Scientist: The target is a DUF1330 domain-containing protein from Sphingomonadales: MTAYLIVTARIDDPDAFAAYVEAVQPLIAEHGGKLVGRGTPPVVLEGDWPWHTVGVLTFPSMEAAERFWHSPEYVEVKKLREGNSQFQVLLAQANA

The starting binder is an antibody Fv: VH: EVQLVESGGGLVQPGRSLRLSCAASGFTYSIDLSHWVRQAPGKGLEWVSGISGYGSYTGYADSVKGRFTISRDNAKNSLYLQMNSLRAEDTALYYCAKLIFFIRKPGRILVVWGQGTMVTVSS VL: DIQMTQSPSSVSASVGDRVTITCRATQGIFIFLAWYQQKPGKAPKLLIYAVSRLQSGVPSRFSGSGSGTDFTLTISSLQPEDFATYYCQQRLGIEWTFGGGTKVEIK

In silico complex, binder last:
């Protein structure tokens, strides 16, 4: 079943964010991931939403997404965004 | 200071093989994506192949798939391109290029190119 | 395979002119677009990454814009050192593609 990785972020350093995004894309592809959502500011329709960036990725399964997230390569790439942005990340499975 | 030095080019007959090397120096605590890019005389830039930092993901241009193999040896800070079944249209200056992301200096992207090594494939 | 179409193939311009170079991708590439400058006998030099972020040491007369599939490099006031060939490059994934290049020449 398709898994969704939902990323919300407040970007404190746009250059660090760009570096992170460039470095992570080969790893996302390695695990069958695809970026399907925009990284542009969301339109808030209801509620209090402080995050300036929303990203949506798909993976072919929960297992593929978890393998990506816990891979040694991603643990290293994640360090590029530590301390210069605030990220919240959810992994959810689509119902079939 | 980051430096890339290519070697292994030369004149070779069609159907033969060459192995290009790229020695990297001058960086620590970094992640890099490494690539071979070629430029035929008087022509534009053509991407040939790329490899991720740990070597687990590779890509090839359609024109070289099945003939060329990219690899890296991180202990030696070296990138390689094995070129088999060479053709006249493979004649080009071959650049090593790296995108380097510094873990301790987030937001720094460094793109480094070598000087290139010339490969000439002719009878 | 993502193709990059770059135009014009050449432009003849004078010092002080505004020069605009365009690049189109065959599919969306998000922010994974870079611009390079190359002078004869030299390796390419990165000018702009992530569509609009200037590389360190690049003069502010260079700017990048665009989104999705359509991108632009602008030189606001051409200087003598800017006569060169310019390439766009997509970096979506590990598989790069370069545009065909734009030669900027003295008029």
């Amino acid at each position: 079943m398709t898994a969704y990785l939902i990323v919300t972020a407040r970007i404190d350093d746009p250059d660090a964010f760009a570096a992170y995004v460039e470095a992570v894309q080969p790893l996302i592809a390695e695990h069958g991931g695809k970026l399907v959502g925009r990284g542009t500011p969301p339109v808030v329709l209801e509620g209090d939403w402080p995050w300036h960036t929303v990203g949506v990725l798909t993976f072919p399964s929960m297992e593929a997404a978890e393998r990506f997230w816990h891979s040694p390569e991603y643990v290293e790439v994640k360090k590029l965004r530590e301390g210069n942005s605030q990220f919240q990340v959810l992994l959810a499975q689509a119902n079939a | 200071e980051v430096q890339l030095v290519e070697s292994g080019g030369g004149l070779v007959q069609p159907g033969r093989s060459l192995r290009l090397s790229c020695a990297a120096s001058g960086f620590t605590y970094s992640i890099d994506l490494s690539h071979w890019v070629r430029q035929a005389p008087g022509k534009g830039l053509e991407w040939v192949s790329g490899i991720s930092g740990y070597g687990s993901y590779t890509g090839y241009a359609d024109s070289v798939k099945g003939r060329f193999t990219i690899s890296r040896d991180n202990a030696k800070n070296s990138l390689y391109l094995q070129m088999n079944s060479l053709r006249a249209e493979d004649t080009a200056l071959y650049y090593c290029a790296k995108l380097i992301f510094f873990i301790r200096k987030p937001g720094r992207i460094l793109v480094v190119w070598g000087q290139g090594t010339m490969v000439t494939v002719s009878s | 395979d993502i193709q990059m179409t770059q135009s014009p193939s050449s432009v003849s311009a004078s010092v002080g002119d505004r020069v605009t170079i365009t690049c189109r991708a065959t599919q969306g590439i998000f922010i994974f677009l870079a611009w390079y400058q190359q002078k004869p006998g030299k390796a390419p030099k990165l000018l702009i990454y992530a569509v609009s972020r200037l590389q360190s040491g690049v003069p502010s007369r260079f700017s990048g814009s665009g989104s999705g599939t359509d991108f632009t490099l602008t030189i606001s006031s051409l200087q003598p050192e800017d006569f060169a060939t310019y390439y766009c490059q997509q970096r979506l994934g590990i598989e790069w593609t370069f545009g065909g290049g734009t030669k900027v020449e003295i008029k």

How does it sit?

Colleague: Mostly against the target's helices. All structures and outcomes here are computed, not measured. HC and LC are the binder's heavy and light chains, each numbered sequentially. HC L33, HC Y57 and LC I94 gather around target P26, HC I31 covers target E76, V77 and L80, and LC I31 and F32 meet target V21. Salt bridges join LC R91 to target E22 and LC R53 to target D15.

Scientist: True or false: HC I103V with LC R91F changes predicted binding very little.

Colleague: False; it deteriorates sharply. HC I103 rests against target K79, and LC R91 pairs with target E22. Valine is shorter and phenylalanine has no charge, so both contacts could suffer. The variant has no reliable pose, and this design cannot separate the two changes.

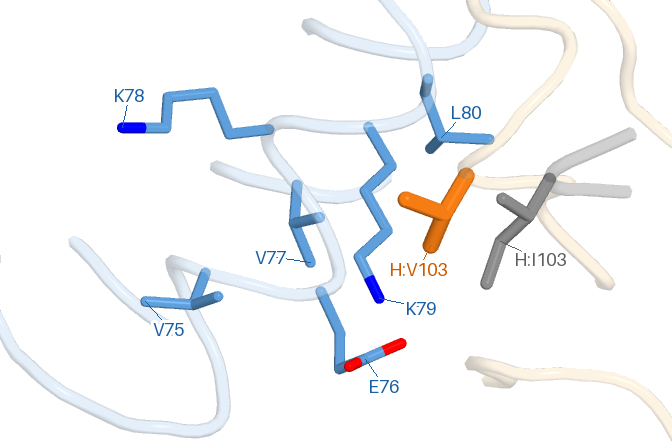
HC I103V on the earlier pose near target K79, with the old side chain gray, the new one orange and target residues blue. The close-ups each come from a single predicted structure, whose polar contacts are dashed; the text counts only contacts that most of the models share.

Scientist: What's the verdict on LC R91S alone?

Colleague: Unfavorable: much weaker predicted binding, again without a dependable pose. Serine is too short and too neutral to replace arginine opposite target E22, which suggests that the salt bridge anchors the interface.

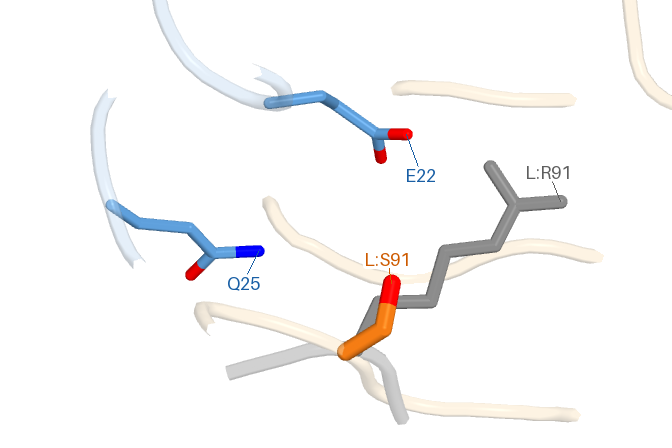
LC R91S laid onto the earlier pose, beside target E22 and Q25.

Scientist: Does LC G93A leave binding intact?

Colleague: No, it is predicted to impair binding. The glycine only grazes target Q25, yet with alanine the binder's placement becomes uncertain. The contacts don't explain it; perhaps this loop needs glycine's backbone freedom.

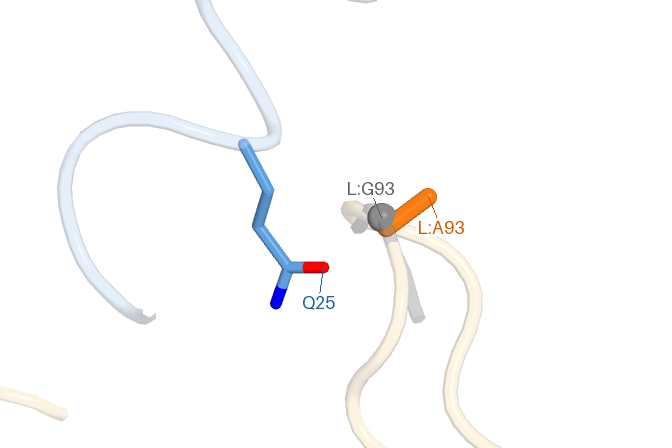
LC G93A laid onto the earlier pose, beside target Q25.

Scientist: True or false: HC Y57N would cost the binder some binding.

Colleague: False; predicted binding is retained. Tyrosine lies against target P26, A29 and E30, whereas asparagine hydrogen-bonds to the A29 backbone. The pose shifts, and HC S52 gains a hydrogen bond to target E30, so polar contacts may offset the lost packing. With no gain, the starting design remains the current lead.

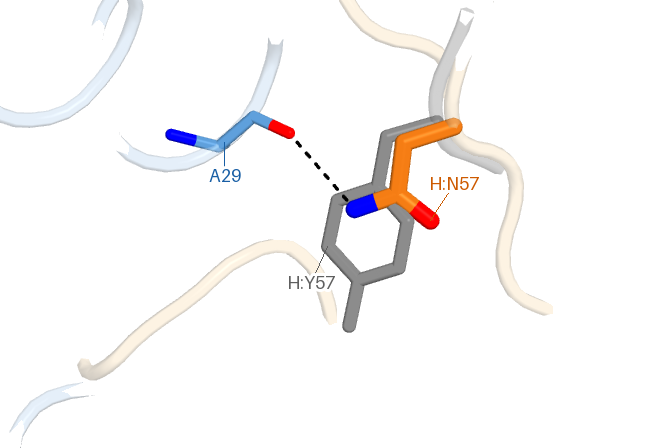
HC Y57N near target A29, with the old binder laid onto the new pose.

Scientist: Would HC Y57F with HC G107L bind any differently from the current lead?

Colleague: Yes, far more weakly by prediction, with no trustworthy pose. Position 57 keeps its ring but loses its hydroxyl, while leucine adds bulk where glycine skims target D15, A16 and A19. Either change could be responsible.

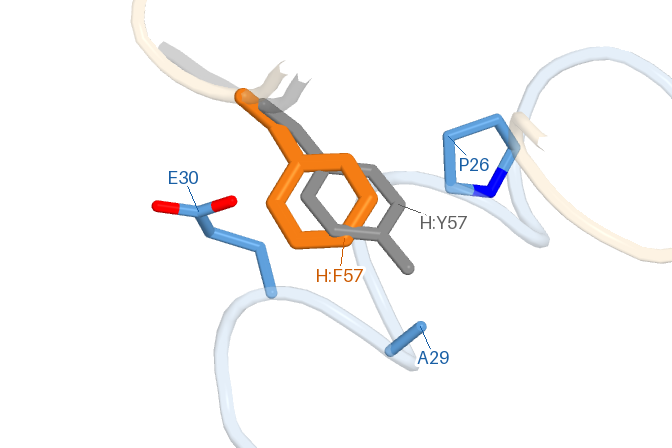
HC Y57F laid onto the earlier pose, near target P26, A29 and E30.

Scientist: What happens when the binder carries LC F32L?

Colleague: Predicted binding improves, and this becomes the current lead. Phenylalanine contacts target V21, E22 and Q25; leucine keeps V21 and Q25. The binder resettles, with HC I31 leaving target E76 and picking up P26, L27 and E73. A smaller hydrophobic side chain may let it sit better against the helix.

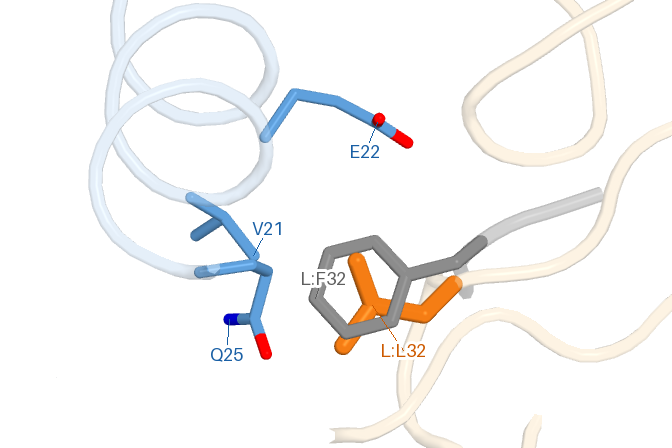
LC F32L beside target V21, E22 and Q25.

Scientist: True or false: LC Q27W with LC I29A makes little difference to the current lead.

Colleague: False; modelled binding deteriorates. The glutamine hydrogen-bonds to target R38, while tryptophan merely brushes target V36. LC position 29 hardly meets R38 with either side chain. HC Y54 also loses a hydrogen bond to target E73. The lost bonds are plausible causes, though shrinking the isoleucine could also unsettle its loop.

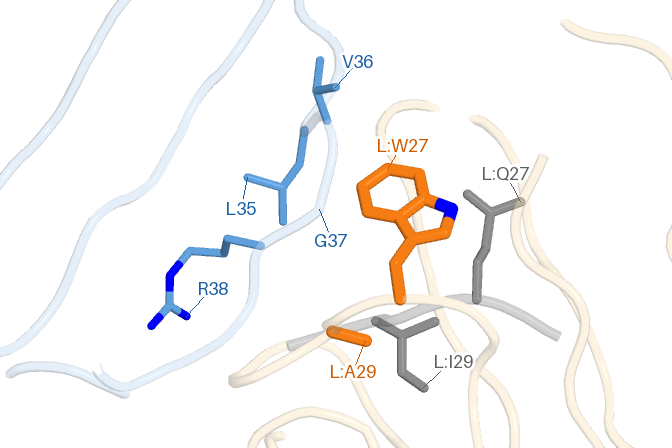
LC Q27W and I29A near target L35, V36, G37 and R38.

Scientist: What's the verdict on HC G107M?

Colleague: Indifferent: no real change in predicted binding. Glycine scarcely reaches target L80, while methionine nestles against A19, A23 and L80. But HC I109 loses its contact with target A23, so the new packing may partly replace the old. The change is not kept.

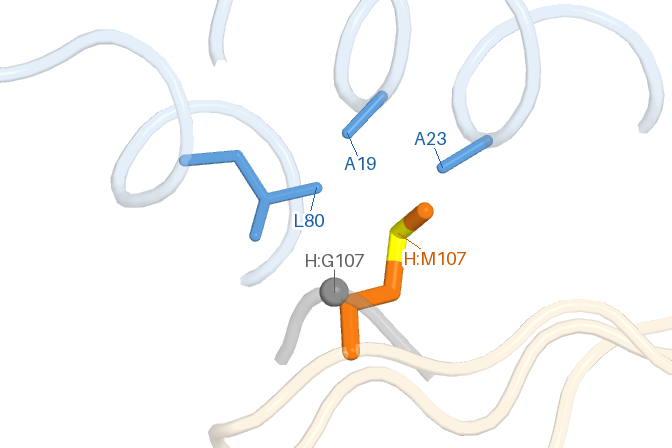
HC G107M beside target A19, A23 and L80.

Scientist: Does HC L33M with LC I31V leave binding intact?

Colleague: No, the prediction is weaker binding. Methionine keeps leucine's contact with target P26 and adds Q25, while the shorter valine holds target V21 but gives up A18. Hydrogen bonds from HC Y54 to target E73 and HC S56 to target E30 also disappear. Those losses may outweigh the gain, but neither change can be singled out.

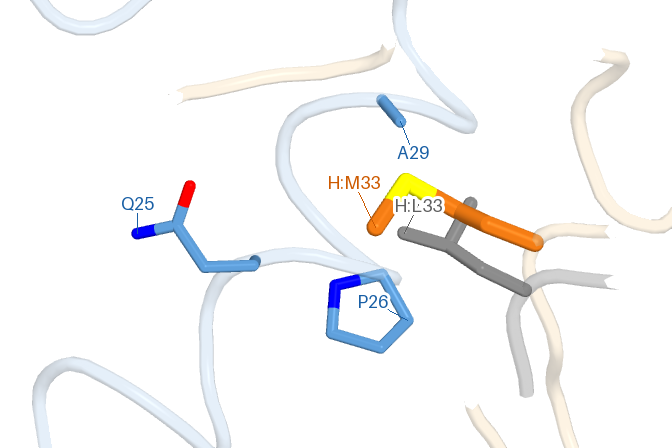
HC L33M near target Q25, P26 and A29.

Scientist: True or false: LC R91K would cost some binding.

Colleague: False; it gains predicted binding and becomes the current lead, alongside LC F32L. Both arginine and lysine form the salt bridge with target E22, so the contacts don't explain the gain. Given the serine result, positive charge appears important, and lysine's slimmer tip may fit better.

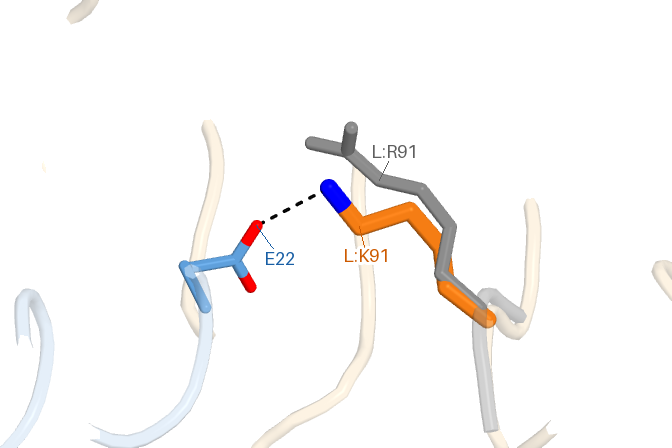
LC R91K beside target E22.

Scientist: Would HC L33F with HC G107F bind any differently?

Colleague: Yes, more weakly in the model. HC position 33 trades target P26 and A29 for L27, and position 107 goes from grazing target L80 to lying against A16 and N84. The pose moves, and HC S52 swaps its hydrogen bond from target E30 to E73. Together, the two rings seem to push the heavy chain into a poorer position.

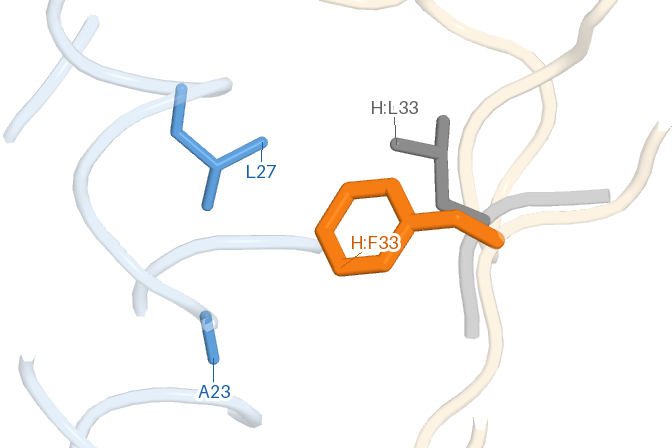
HC L33F near target A23 and L27, with the old binder laid onto the new pose.

Scientist: What happens with HC I31N?

Colleague: Binding is expected to deteriorate. Isoleucine sits against target P26 and L27; asparagine keeps L27 but exchanges P26 for E73. HC I103 also loses target E73 and E76. A polar amide is probably a poor partner for this proline and leucine surface.

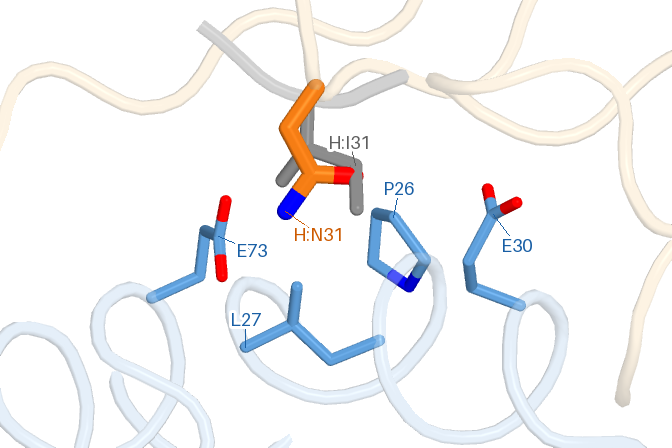
HC I31N among target P26, L27, E30 and E73.

Scientist: True or false: HC S52T with HC R108P changes binding very little.

Colleague: False; predicted binding improves, and both join the current lead. Threonine preserves serine's packing against target A29 and E30 and its hydrogen bond to E30. Neither residue at HC 108 steadily touches the target, but the adjacent I109 gains target P26, and HC S56 gains packing on E30, while some other contacts drop away. Threonine's branch or proline's rigidity may steady a loop; the credit cannot be divided.

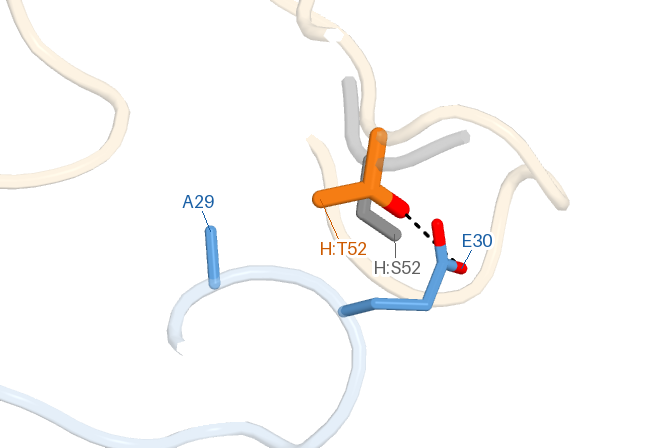
HC S52T beside target A29 and E30.

Scientist: What's the verdict on HC I103P with LC L92F?

Colleague: Unfavorable: weaker predicted binding. Proline keeps isoleucine's contact with target E76 but loses E73. Phenylalanine keeps leucine's contact with target L35 and adds R38. Proline might distort its loop, or the ring might fit awkwardly despite reaching further.

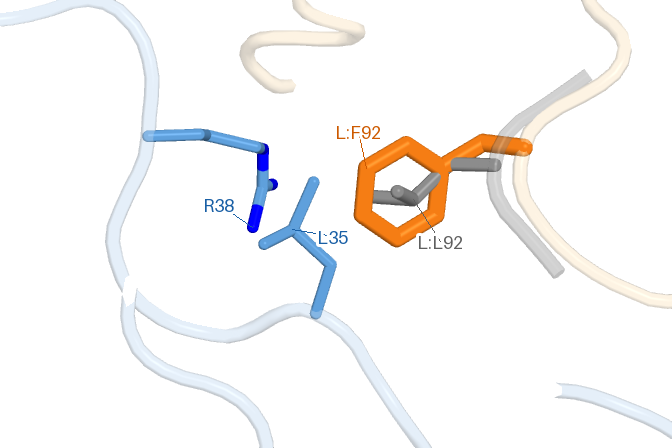
LC L92F beside target L35 and R38.

Scientist: Does HC L33W with HC T52V leave binding intact?

Colleague: Yes, predicted binding is essentially untouched, although the pose shifts. Tryptophan leaves leucine's partner, target P26, for L27 and V77, and hydrogen-bonds to the target A23 backbone. Valine lacks threonine's hydroxyl and loses the bond to target E30, as do the backbones of HC G53 and Y54. The new contacts seem to balance those losses, and the current lead stays.

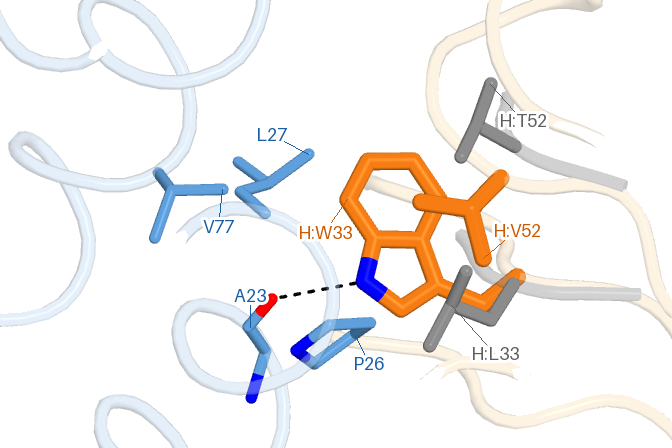
HC L33W and T52V near target A23, P26, L27 and V77, with the old binder laid onto the new pose.

Scientist: True or false: HC I31L would cost some binding.

Colleague: False; modelled binding is retained, without improving. Leucine meets target L27 and E73 just as isoleucine does. Set beside the asparagine result, this suggests that hydrophobic character matters more here than branching. Isoleucine stays.

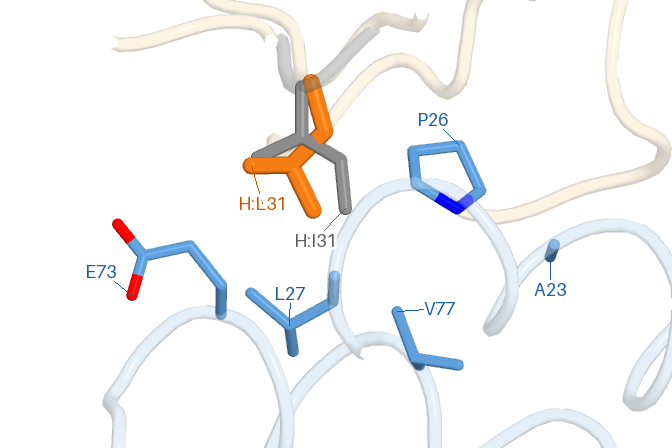
HC I31L among target A23, P26, L27, E73 and V77.

Scientist: Which design is best overall?

Colleague: The one carrying LC F32L, LC R91K, HC S52T and HC R108P. It has a confidently modelled interface and is predicted to bind far better than the start: VH: EVQLVESGGGLVQPGRSLRLSCAASGFTYSIDLSHWVRQAPGKGLEWVSGITGYGSYTGYADSVKGRFTISRDNAKNSLYLQMNSLRAEDTALYYCAKLIFFIRKPGPILVVWGQGTMVTVSS VL: DIQMTQSPSSVSASVGDRVTITCRATQGIFILLAWYQQKPGKAPKLLIYAVSRLQSGVPSRFSGSGSGTDFTLTISSLQPEDFATYYCQQKLGIEWTFGGGTKVEIK

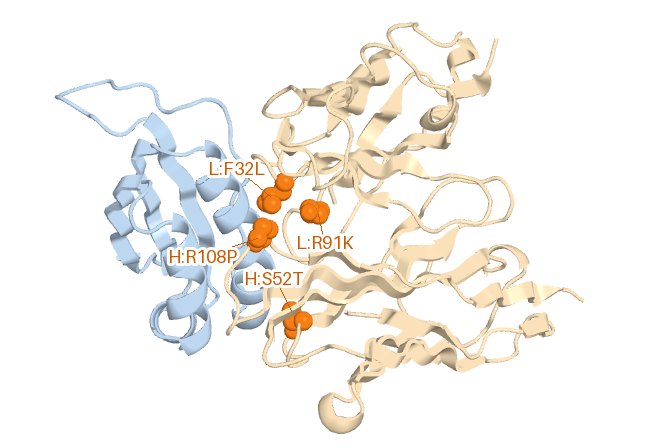
The final complex, with the target pale blue, the binder pale orange and side chains that differ from the start as orange spheres.

Scientist: So what does this target want from a binder?

Colleague: The predictions favor a positive charge at LC 91 facing target E22, with lysine ahead of arginine. LC R53 supplies another salt bridge, to target D15. In the best design, target E30 takes hydrogen bonds from HC T52, G53, Y54 and S56, so hydroxyls and accessible backbone groups suit that loop, although a shifted pose can compensate for losing some.

Around those polar contacts, the predictions favor hydrophobic side chains: leucine over phenylalanine at LC 32, against target V21 and Q25, and isoleucine or leucine at HC 31, against target L27. HC L33 covers target P26, HC F101 spans target A23, E76, V77 and L80, and LC F30 covers target F17, V21, L35 and R38.

They argue against removing the charge at LC 91, putting alanine in place of LC G93, or putting a polar amide at HC 31. Extra bulk at HC 33 or 107 brings no predicted gain in any design tried, even when it reaches more of the target.